The binder covered a mostly helical surface of the bacterial S23 ribosomal protein, where valine, methionine and isoleucine side chains lie among lysines and glutamates.

Target sequence: MYGSFEDLEVWKQCRVLRQMIFILVKKFPTSEKFTLTDQILRSSRSPCANIAEGHGRFHYQQNSNFCRIARGSLTETLNHLSDALDCEYIANEEFLIHKDHILHCIKILNGYILYLKKKKDSDD

Starting minibinder, 88 residues: SLLEILKEIYNRSKAGEDMNELFKKFKPELIKALKEDIEKYKDKNKQLASFLQYILEAAEQPKIKFSPPYAEPFGKMLEEAIKRLEAQ

Here is the predicted structure of the unmutated complex.
């Protein structure tokens, strides 16, 4: 809570996802530049942004609300990956490795949300 | 060969060497070998060519740091590429 959002494990792992997707989209055709490429870049960048903004809030509930938005963006990113797979822009194992990392991010985020709920309850 | 270069990077990284320095050291040979094998496999093994293209894109990004936590998911990509090349 008192340190930078950069110290949060959930932020670090979402930053890794952001980097993974940044590389992956270079393989997408230019016809997707303003569609799938734009959409997955936005959804993959959103978790870090929302985690950072939530960390800057005074109230644990407000922080938790931003974390829930981040979680939604993680599942949106997975949906865009499935679209890329269906379009054959990426290989099956590329999809699975990125999916596994997204699921890892969600697991850490769920733990962080639970932590925030406990902190809210103890502060009365 | 590409396989030998990838194995060297992977094995030395597992032994504790900095993956960023390994990539920097092998970069010219790695990029050349990647481009050659991508062309070799593009019509014969599209999945392998796709994996190799991803590695090429990552290797060409000078700002990406191949240290924890990123090194782990990237290591899985290297391991998969090595397995598929060995099967050829």

Binder helices 3 and 4 and the loop between them faced two stretches of the target, V16 to K27 and A91 to H98. Each variant was compared with the template, meaning the best design up to that point. All structures and outcomes came from computational prediction, and none was confirmed by experiment.

## Variant 1: I64R

Binder I64, in the loop, rested against target Q19 and I23. The predicted effect of I64R on binding, judged against the template, was a large reduction. No reliable pose emerged. Arginine probably brought a charge where target I23 favored a compact hydrophobic neighbor.

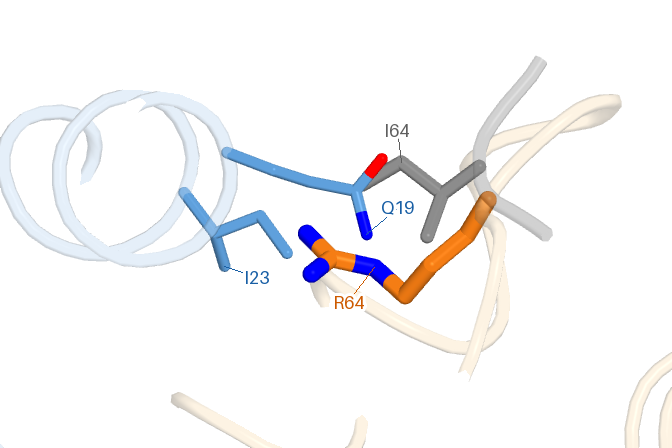
Binder swap I64R near target Q19 and I23, with the old side chain gray, the new one orange and target residues blue. These views use one predicted model apiece and draw its polar contacts as dashes; the discussion ignores those that don't recur across predictions.

## Variant 2: F51I

Binder F51, on helix 3, lay against target E93 and E94. Relative to the template, F51I made the design a far better predicted binder, and this variant became the template. I51 kept the contact with target E94. Elsewhere, binder S50 gained a hydrogen bond to the backbone of target A91, and binder P73 reached target H101. Trading the ring for a smaller branched side chain may have let both helices settle more closely.

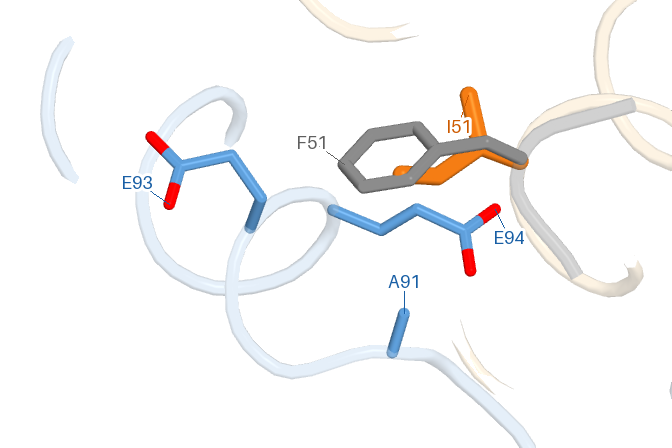
Binder swap F51I beside target A91, E93 and E94.

## Variant 3: Y54D, A58V, P73V

On helix 3, binder Y54 hydrogen-bonded to the backbone of target M20 and touched target M20, I23, L24 and H98, while binder A58 met target I23. Binder P73, on helix 4, touched target V16, M20 and H101. With these swaps applied, predicted binding went down sharply. The binder could not be placed with confidence. Putting aspartate in a largely hydrophobic site was a plausible cause, though the swaps were not separated.

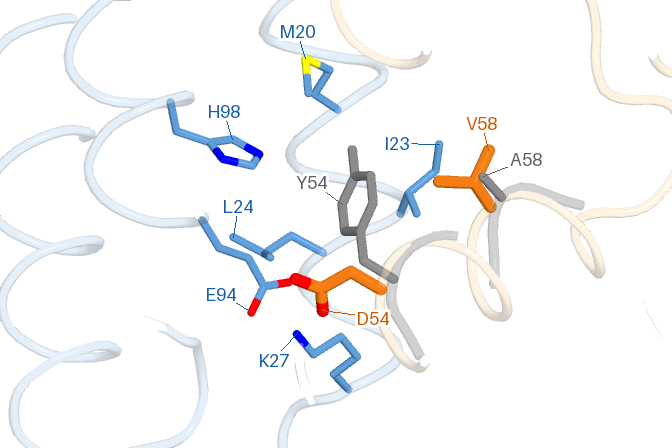
Binder swaps Y54D and A58V with target M20, I23, L24, K27, E94 and H98.

## Variant 4: E57D

Binder E57, on helix 3, leaned on target K26. E57D made the modelled interaction neither clearly stronger nor weaker, and the template kept glutamate. D57 still touched that lysine, suggesting that either acid was long enough.

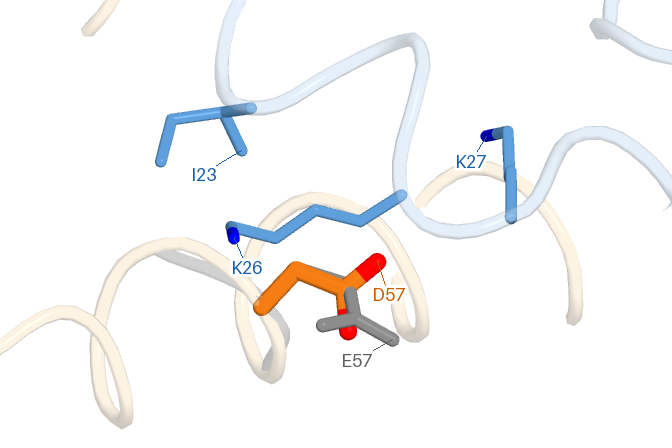
Binder swap E57D near target I23, K26 and K27.

## Variant 5: Q53I, E57R, F74N

Binder Q53 and E57, on helix 3, touched target K27 and K26 respectively, and binder F74, on helix 4, grazed target M20. Predicted affinity was greatly diminished versus the template. No dependable pose was found. Arginine beside the target lysines and polar asparagine in place of a ring could each have contributed.

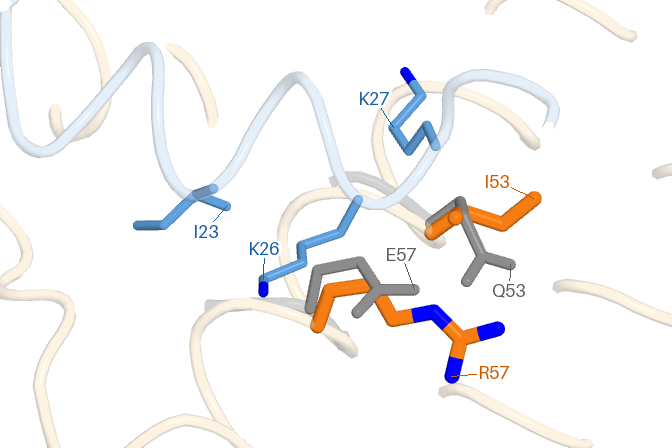
Binder swaps E57R and Q53I with target I23, K26 and K27.

## Variant 6: F74M

Binder F74 had only a glancing contact with target M20. The effect of F74M on computed binding was a reduction. M74 made no consistent contact with the target. So small a contact change explained little, and the ring may instead have supported the binder's own packing.

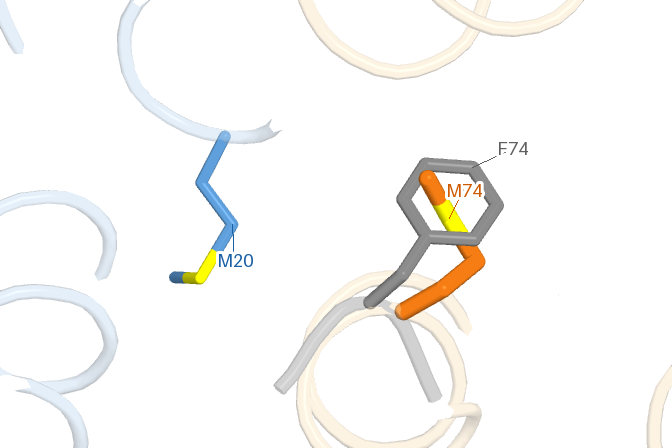
Binder swap F74M beside target M20.

## Variant 7: Y54G, F66W, F74T

Binder Y54 sat among target M20, I23, L24 and H98. Binder F66, in the loop, brushed target Q19, M20 and I23, and binder F74 grazed target M20. Together the swaps made a far poorer predicted binder than the template. Its placement was uncertain. Glycine removed the tyrosine's ring and hydroxyl and may have loosened helix 3, but its share of the loss was unknown.

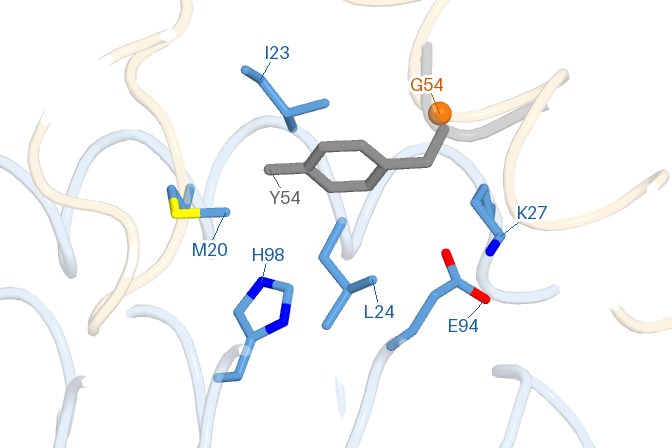
Binder swap Y54G with target M20, I23, L24, K27, E94 and H98.

## Variant 8: Y54L, Q61L, I64M

Binder Y54 hydrogen-bonded to the backbone of target M20. In the loop, binder Q61 skimmed target F22 and K26, and binder I64 contacted target Q19, F22 and I23. When these swaps were applied, predicted binding fell steeply.

L54 touched target I23, L24, K27 and E94 but could not make the hydrogen bond. Binder L61 met target F22, binder M64 retained only target Q19, and binder S50 lost its bond to target A91. Hydrophobic character alone apparently did not replace the original shapes and the hydroxyl.

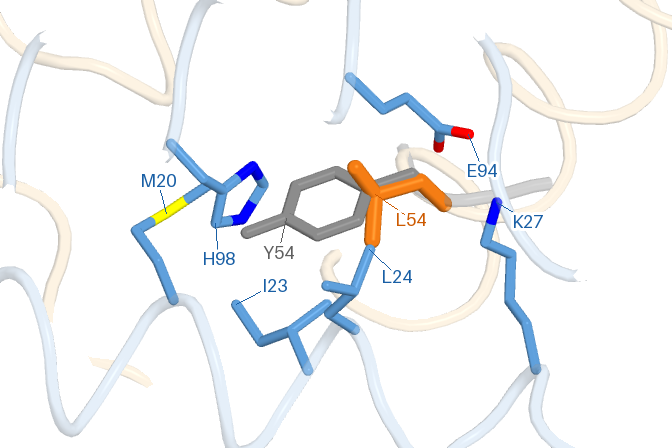
Binder swap Y54L among target M20, I23, L24, K27, E94 and H98.

## Variant 9: M77D

Binder M77, on helix 4, lay across target E94 and I97. Relative to the template, M77D made the predicted interaction far weaker. No trustworthy pose resulted. Aspartate would likely cover target I97 poorly and repel target E94.

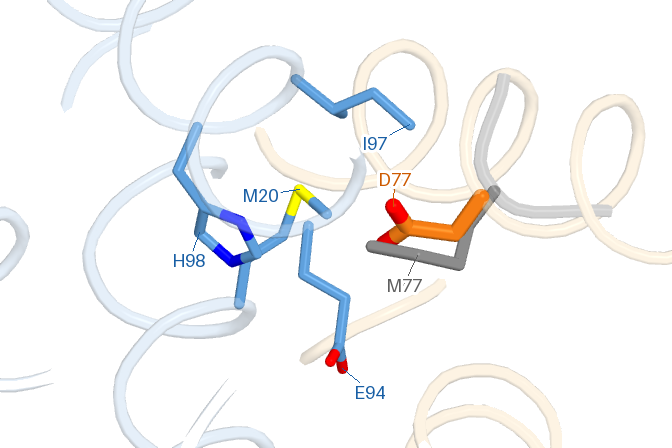
Binder swap M77D near target M20, E94, I97 and H98.

## Variant 10: I64Y, K65R, F74A

Binder I64 contacted target Q19, F22 and I23, while its loop neighbor K65 brushed target Q19 and binder F74 grazed target M20. Computed affinity ended far below that of the template. The pose shifted, with Y64 only skimming target R15 and Q19, binder R65 lying on target I23, and binder A74 making no steady contact. The tyrosine may have been too bulky for the isoleucine's site, though any of the swaps could have moved the binder.

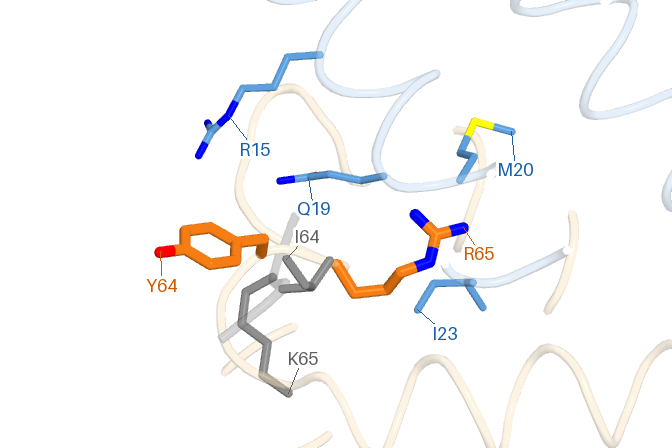
Binder swaps I64Y and K65R with target R15, Q19, M20 and I23.

## Variant 11: Q47V, S50H, Y54F

On helix 3, binder Q47 touched target A91 and hydrogen-bonded to the backbone of target N92. Binder S50 bonded to target K27, E94 and the A91 backbone, and binder Y54 to the target M20 backbone. The predicted effect of the swaps on binding was a large reduction.

V47 scarcely reached target A91 and E93. Binder H50 touched target A91 and kept a bond from its own backbone to target K27. Binder F54 still met target I23, L24 and H98, while binder I51 lost target E94. Removing side-chain hydrogen bonds all along the helix probably accounted for the drop.

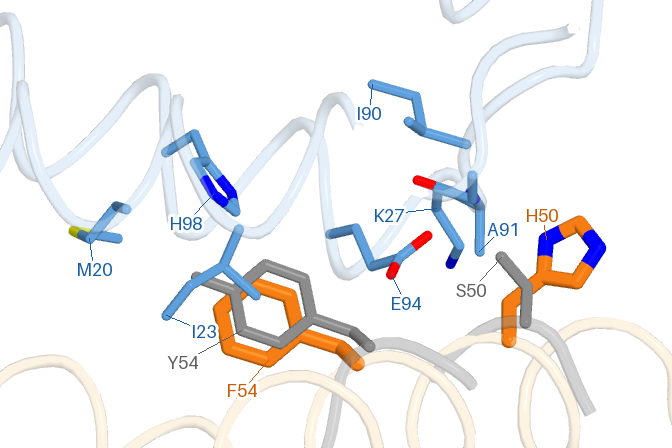
Binder swaps Y54F and S50H with target M20, I23, K27, I90, A91, E94 and H98.

## Variant 12: A58W

Binder A58 sat against target I23. A58W made the design a poorer predicted binder than the template. W58 reached target Q19 as well as I23, but its bulk may have crowded a spot where a methyl group sufficed.

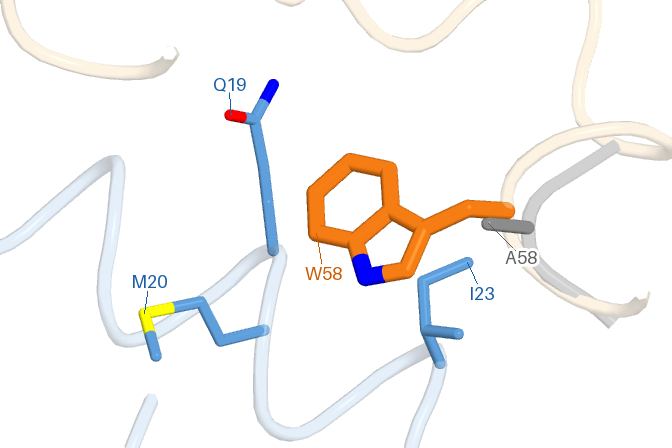
Binder swap A58W beside target Q19, M20 and I23.

## Variant 13: E57D, F74M, E80A

Binder E57 touched target K26, binder F74 grazed target M20, and binder E80, on helix 4, lay against the like-charged target E93. With the swaps applied, predicted binding went up, and all three entered the template.

D57 stayed on target K26, binder M74 had no stable target contact, and binder A80 touched target E93. Binder I51 moved from target E94 to A91 and E93, binder Q61 gained target F22, and binder S50 lost its bonds to target K27. Alone, E57D had been neutral and F74M unfavorable, so relief of charge repulsion was a plausible explanation, but E80A was never tested by itself.

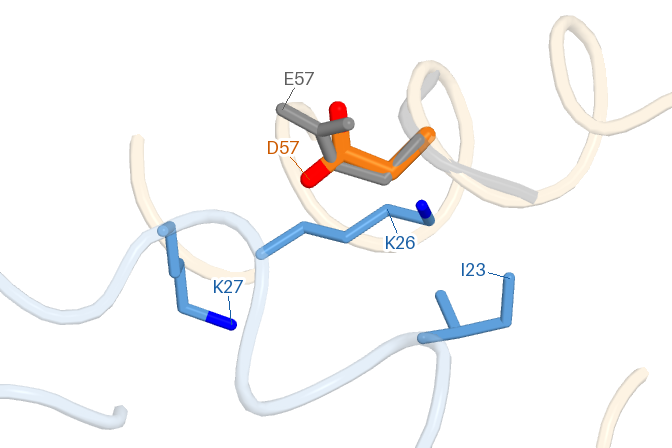
Binder swap E57D with target I23, K26 and K27.

## Variant 14: S50E, I51K, A58L

Binder S50 hydrogen-bonded to target E94 and the A91 backbone, binder I51 touched target A91 and E93, and binder A58 met target I23. The swaps made the modelled interaction far weaker. The pose was left in doubt. An acid near target E94, the loss of isoleucine packing and crowding at target I23 were all possible causes.

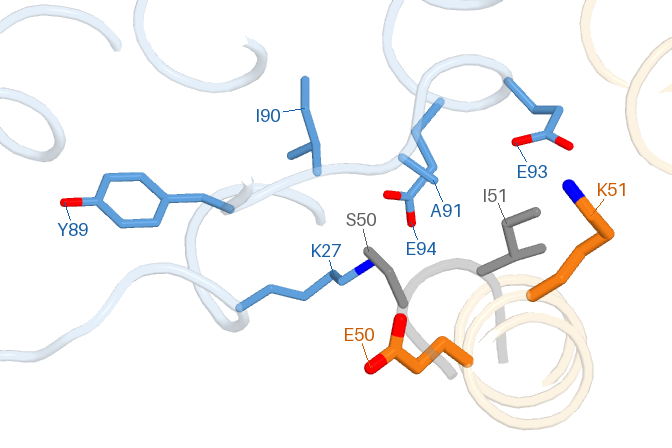
Binder swaps S50E and I51K with target K27, Y89, I90, A91, E93 and E94.

## Variant 15: Q53K, Y54E, Y70E

Binder Q53 touched target K27, and binder Y54 bonded to target M20 amid target I23, L24 and H98. Binder Y70, on helix 4, covered target V16, Q19 and M20. Expected affinity was greatly diminished versus the template. No convincing pose emerged. The acids probably suited the hydrophobic surface poorly, and the new lysine may have repelled target K27.

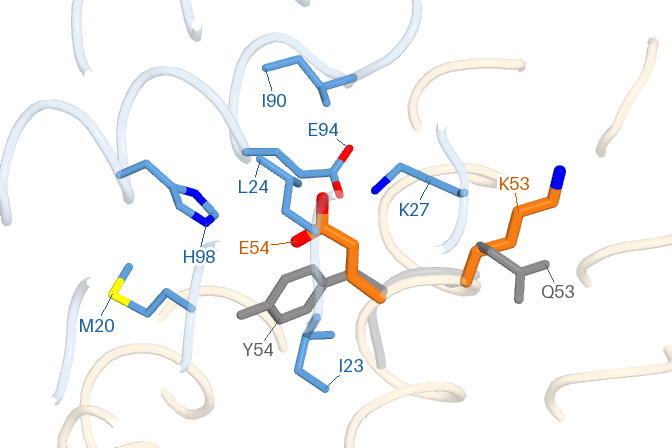
Binder swaps Y54E and Q53K with target M20, I23, L24, K27, I90, E94 and H98.

## Variant 16: L34A

Binder L34, on helix 2, had no regular contact with the target. The predicted effect of L34A on binding was about neutral, and the template was unchanged. A34 also stayed off the interface, which probably explained the tolerance, although binder A58 lost its contact with target I23.

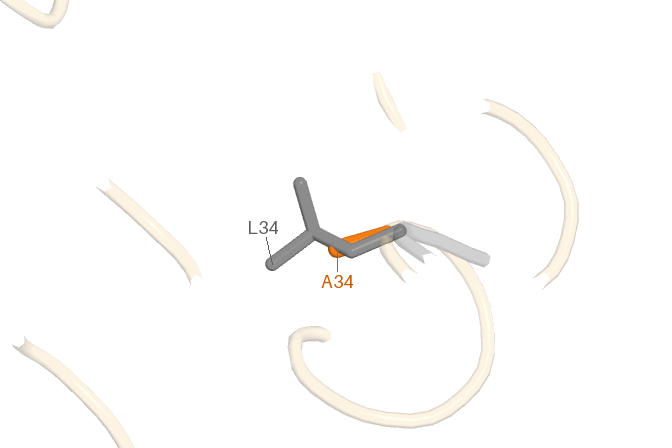
Binder swap L34A, with no target residue near enough to be drawn.

## Variant 17: S50K

Binder S50 hydrogen-bonded to target E94 and the A91 backbone. S50K gave a roughly equivalent predicted binder and was not carried forward. K50 lay along target K27, Y89, I90 and A91 and bonded to the backbone of target E88. These contacts seemingly offset the lost serine bonds.

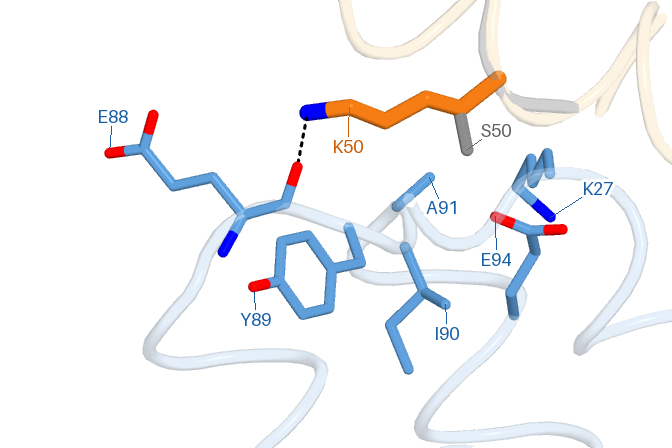
Binder swap S50K among target K27, E88, Y89, I90, A91 and E94.

## Variant 18: S50D, Y54E, M77R

Binder S50 bonded to target A91 and E94, binder Y54 bonded to target M20, and binder M77 rested on target E94 and I97. With these swaps, computed binding dropped far below the template's. The complex had no reliable arrangement. Each swap put a charge at a neutral interface position, where shedding water was probably costly.

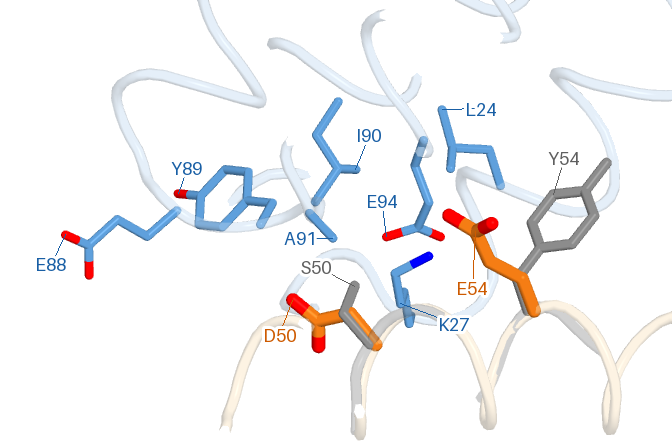
Binder swaps Y54E and S50D with target L24, K27, E88, Y89, I90, A91 and E94.

## Variant 19: L34A, S50L, Q61D

Binder L34 lay off the interface, binder S50 bonded to target A91 and E94, and binder Q61 touched target F22 and I23. The swaps made the predicted interaction stronger, and this variant became the template.

A34 remained out of contact, binder L50 nestled against target K27, Y89, I90 and A91, and binder D61 formed a salt bridge with target K26. Binder K63 and I64 gained target F22, although binder K65 approached the like-charged target R15 and binder Y70 lost target M20. Since L34A alone had been neutral, the gain likely came from the leucine packing, the salt bridge or both.

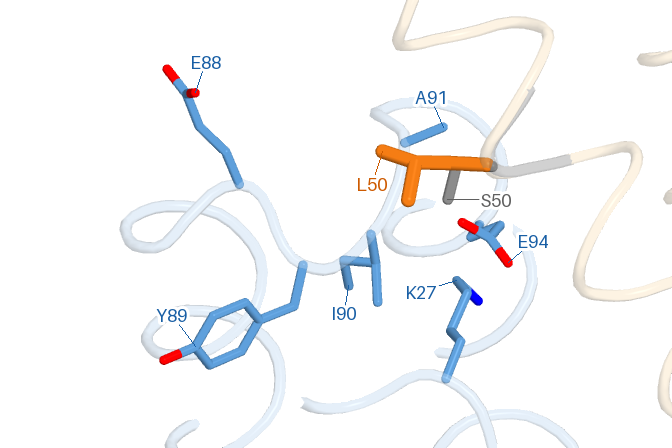
Binder swap S50L among target K27, E88, Y89, I90, A91 and E94.

## The best design

Variant 19 ranked best overall, with predicted binding far better than at the start. It carried L34A, S50L, F51I, E57D, Q61D, F74M and E80A.

Final sequence: SLLEILKEIYNRSKAGEDMNELFKKFKPELIKAAKEDIEKYKDKNKQLALILQYILDAAEDPKIKFSPPYAEPMGKMLEAAIKRLEAQ

In its confidently modelled interface, binder K46, K76 and R84 also formed salt bridges with target E88, D100 and E93, respectively.

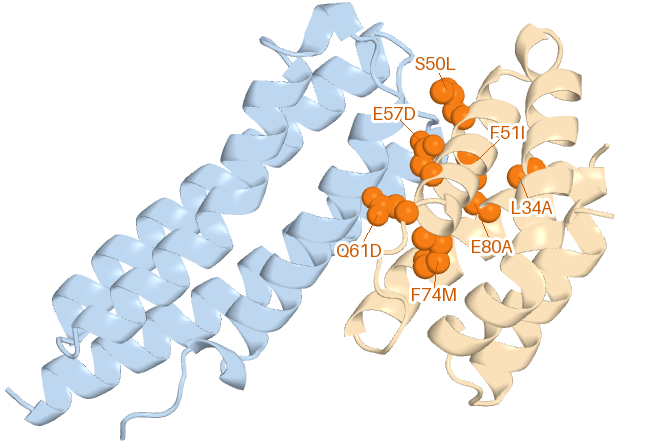
The whole final complex, with the target pale blue, the binder pale orange and side chains that differ from the start as orange spheres.

## What this target wanted

The predictions favored a closely fitted hydrophobic center. Binder Y54 set its ring against target I23, L24 and H98 and bonded to the target M20 backbone. Every variant replacing it fared far worse, though always with other swaps present. Around it, single swaps in the binder supported isoleucine over phenylalanine at 51, small alanine over tryptophan at 58, and hydrophobic I64 and M77 over charged replacements. Binder P69, Y70 and P73 covered target V16. Binder position 50 accepted serine or lysine and held leucine in the best design.

At the rim, the favored combinations complemented the target's charges, with acids at binder 57 and 61 near target K26 and a neutral residue at binder 80 beside target E93. The predictions argued against charges at binder 54, 64 and 77, against added bulk at 58, and against assuming that a residue with little target contact, such as binder F74, could be swapped without cost.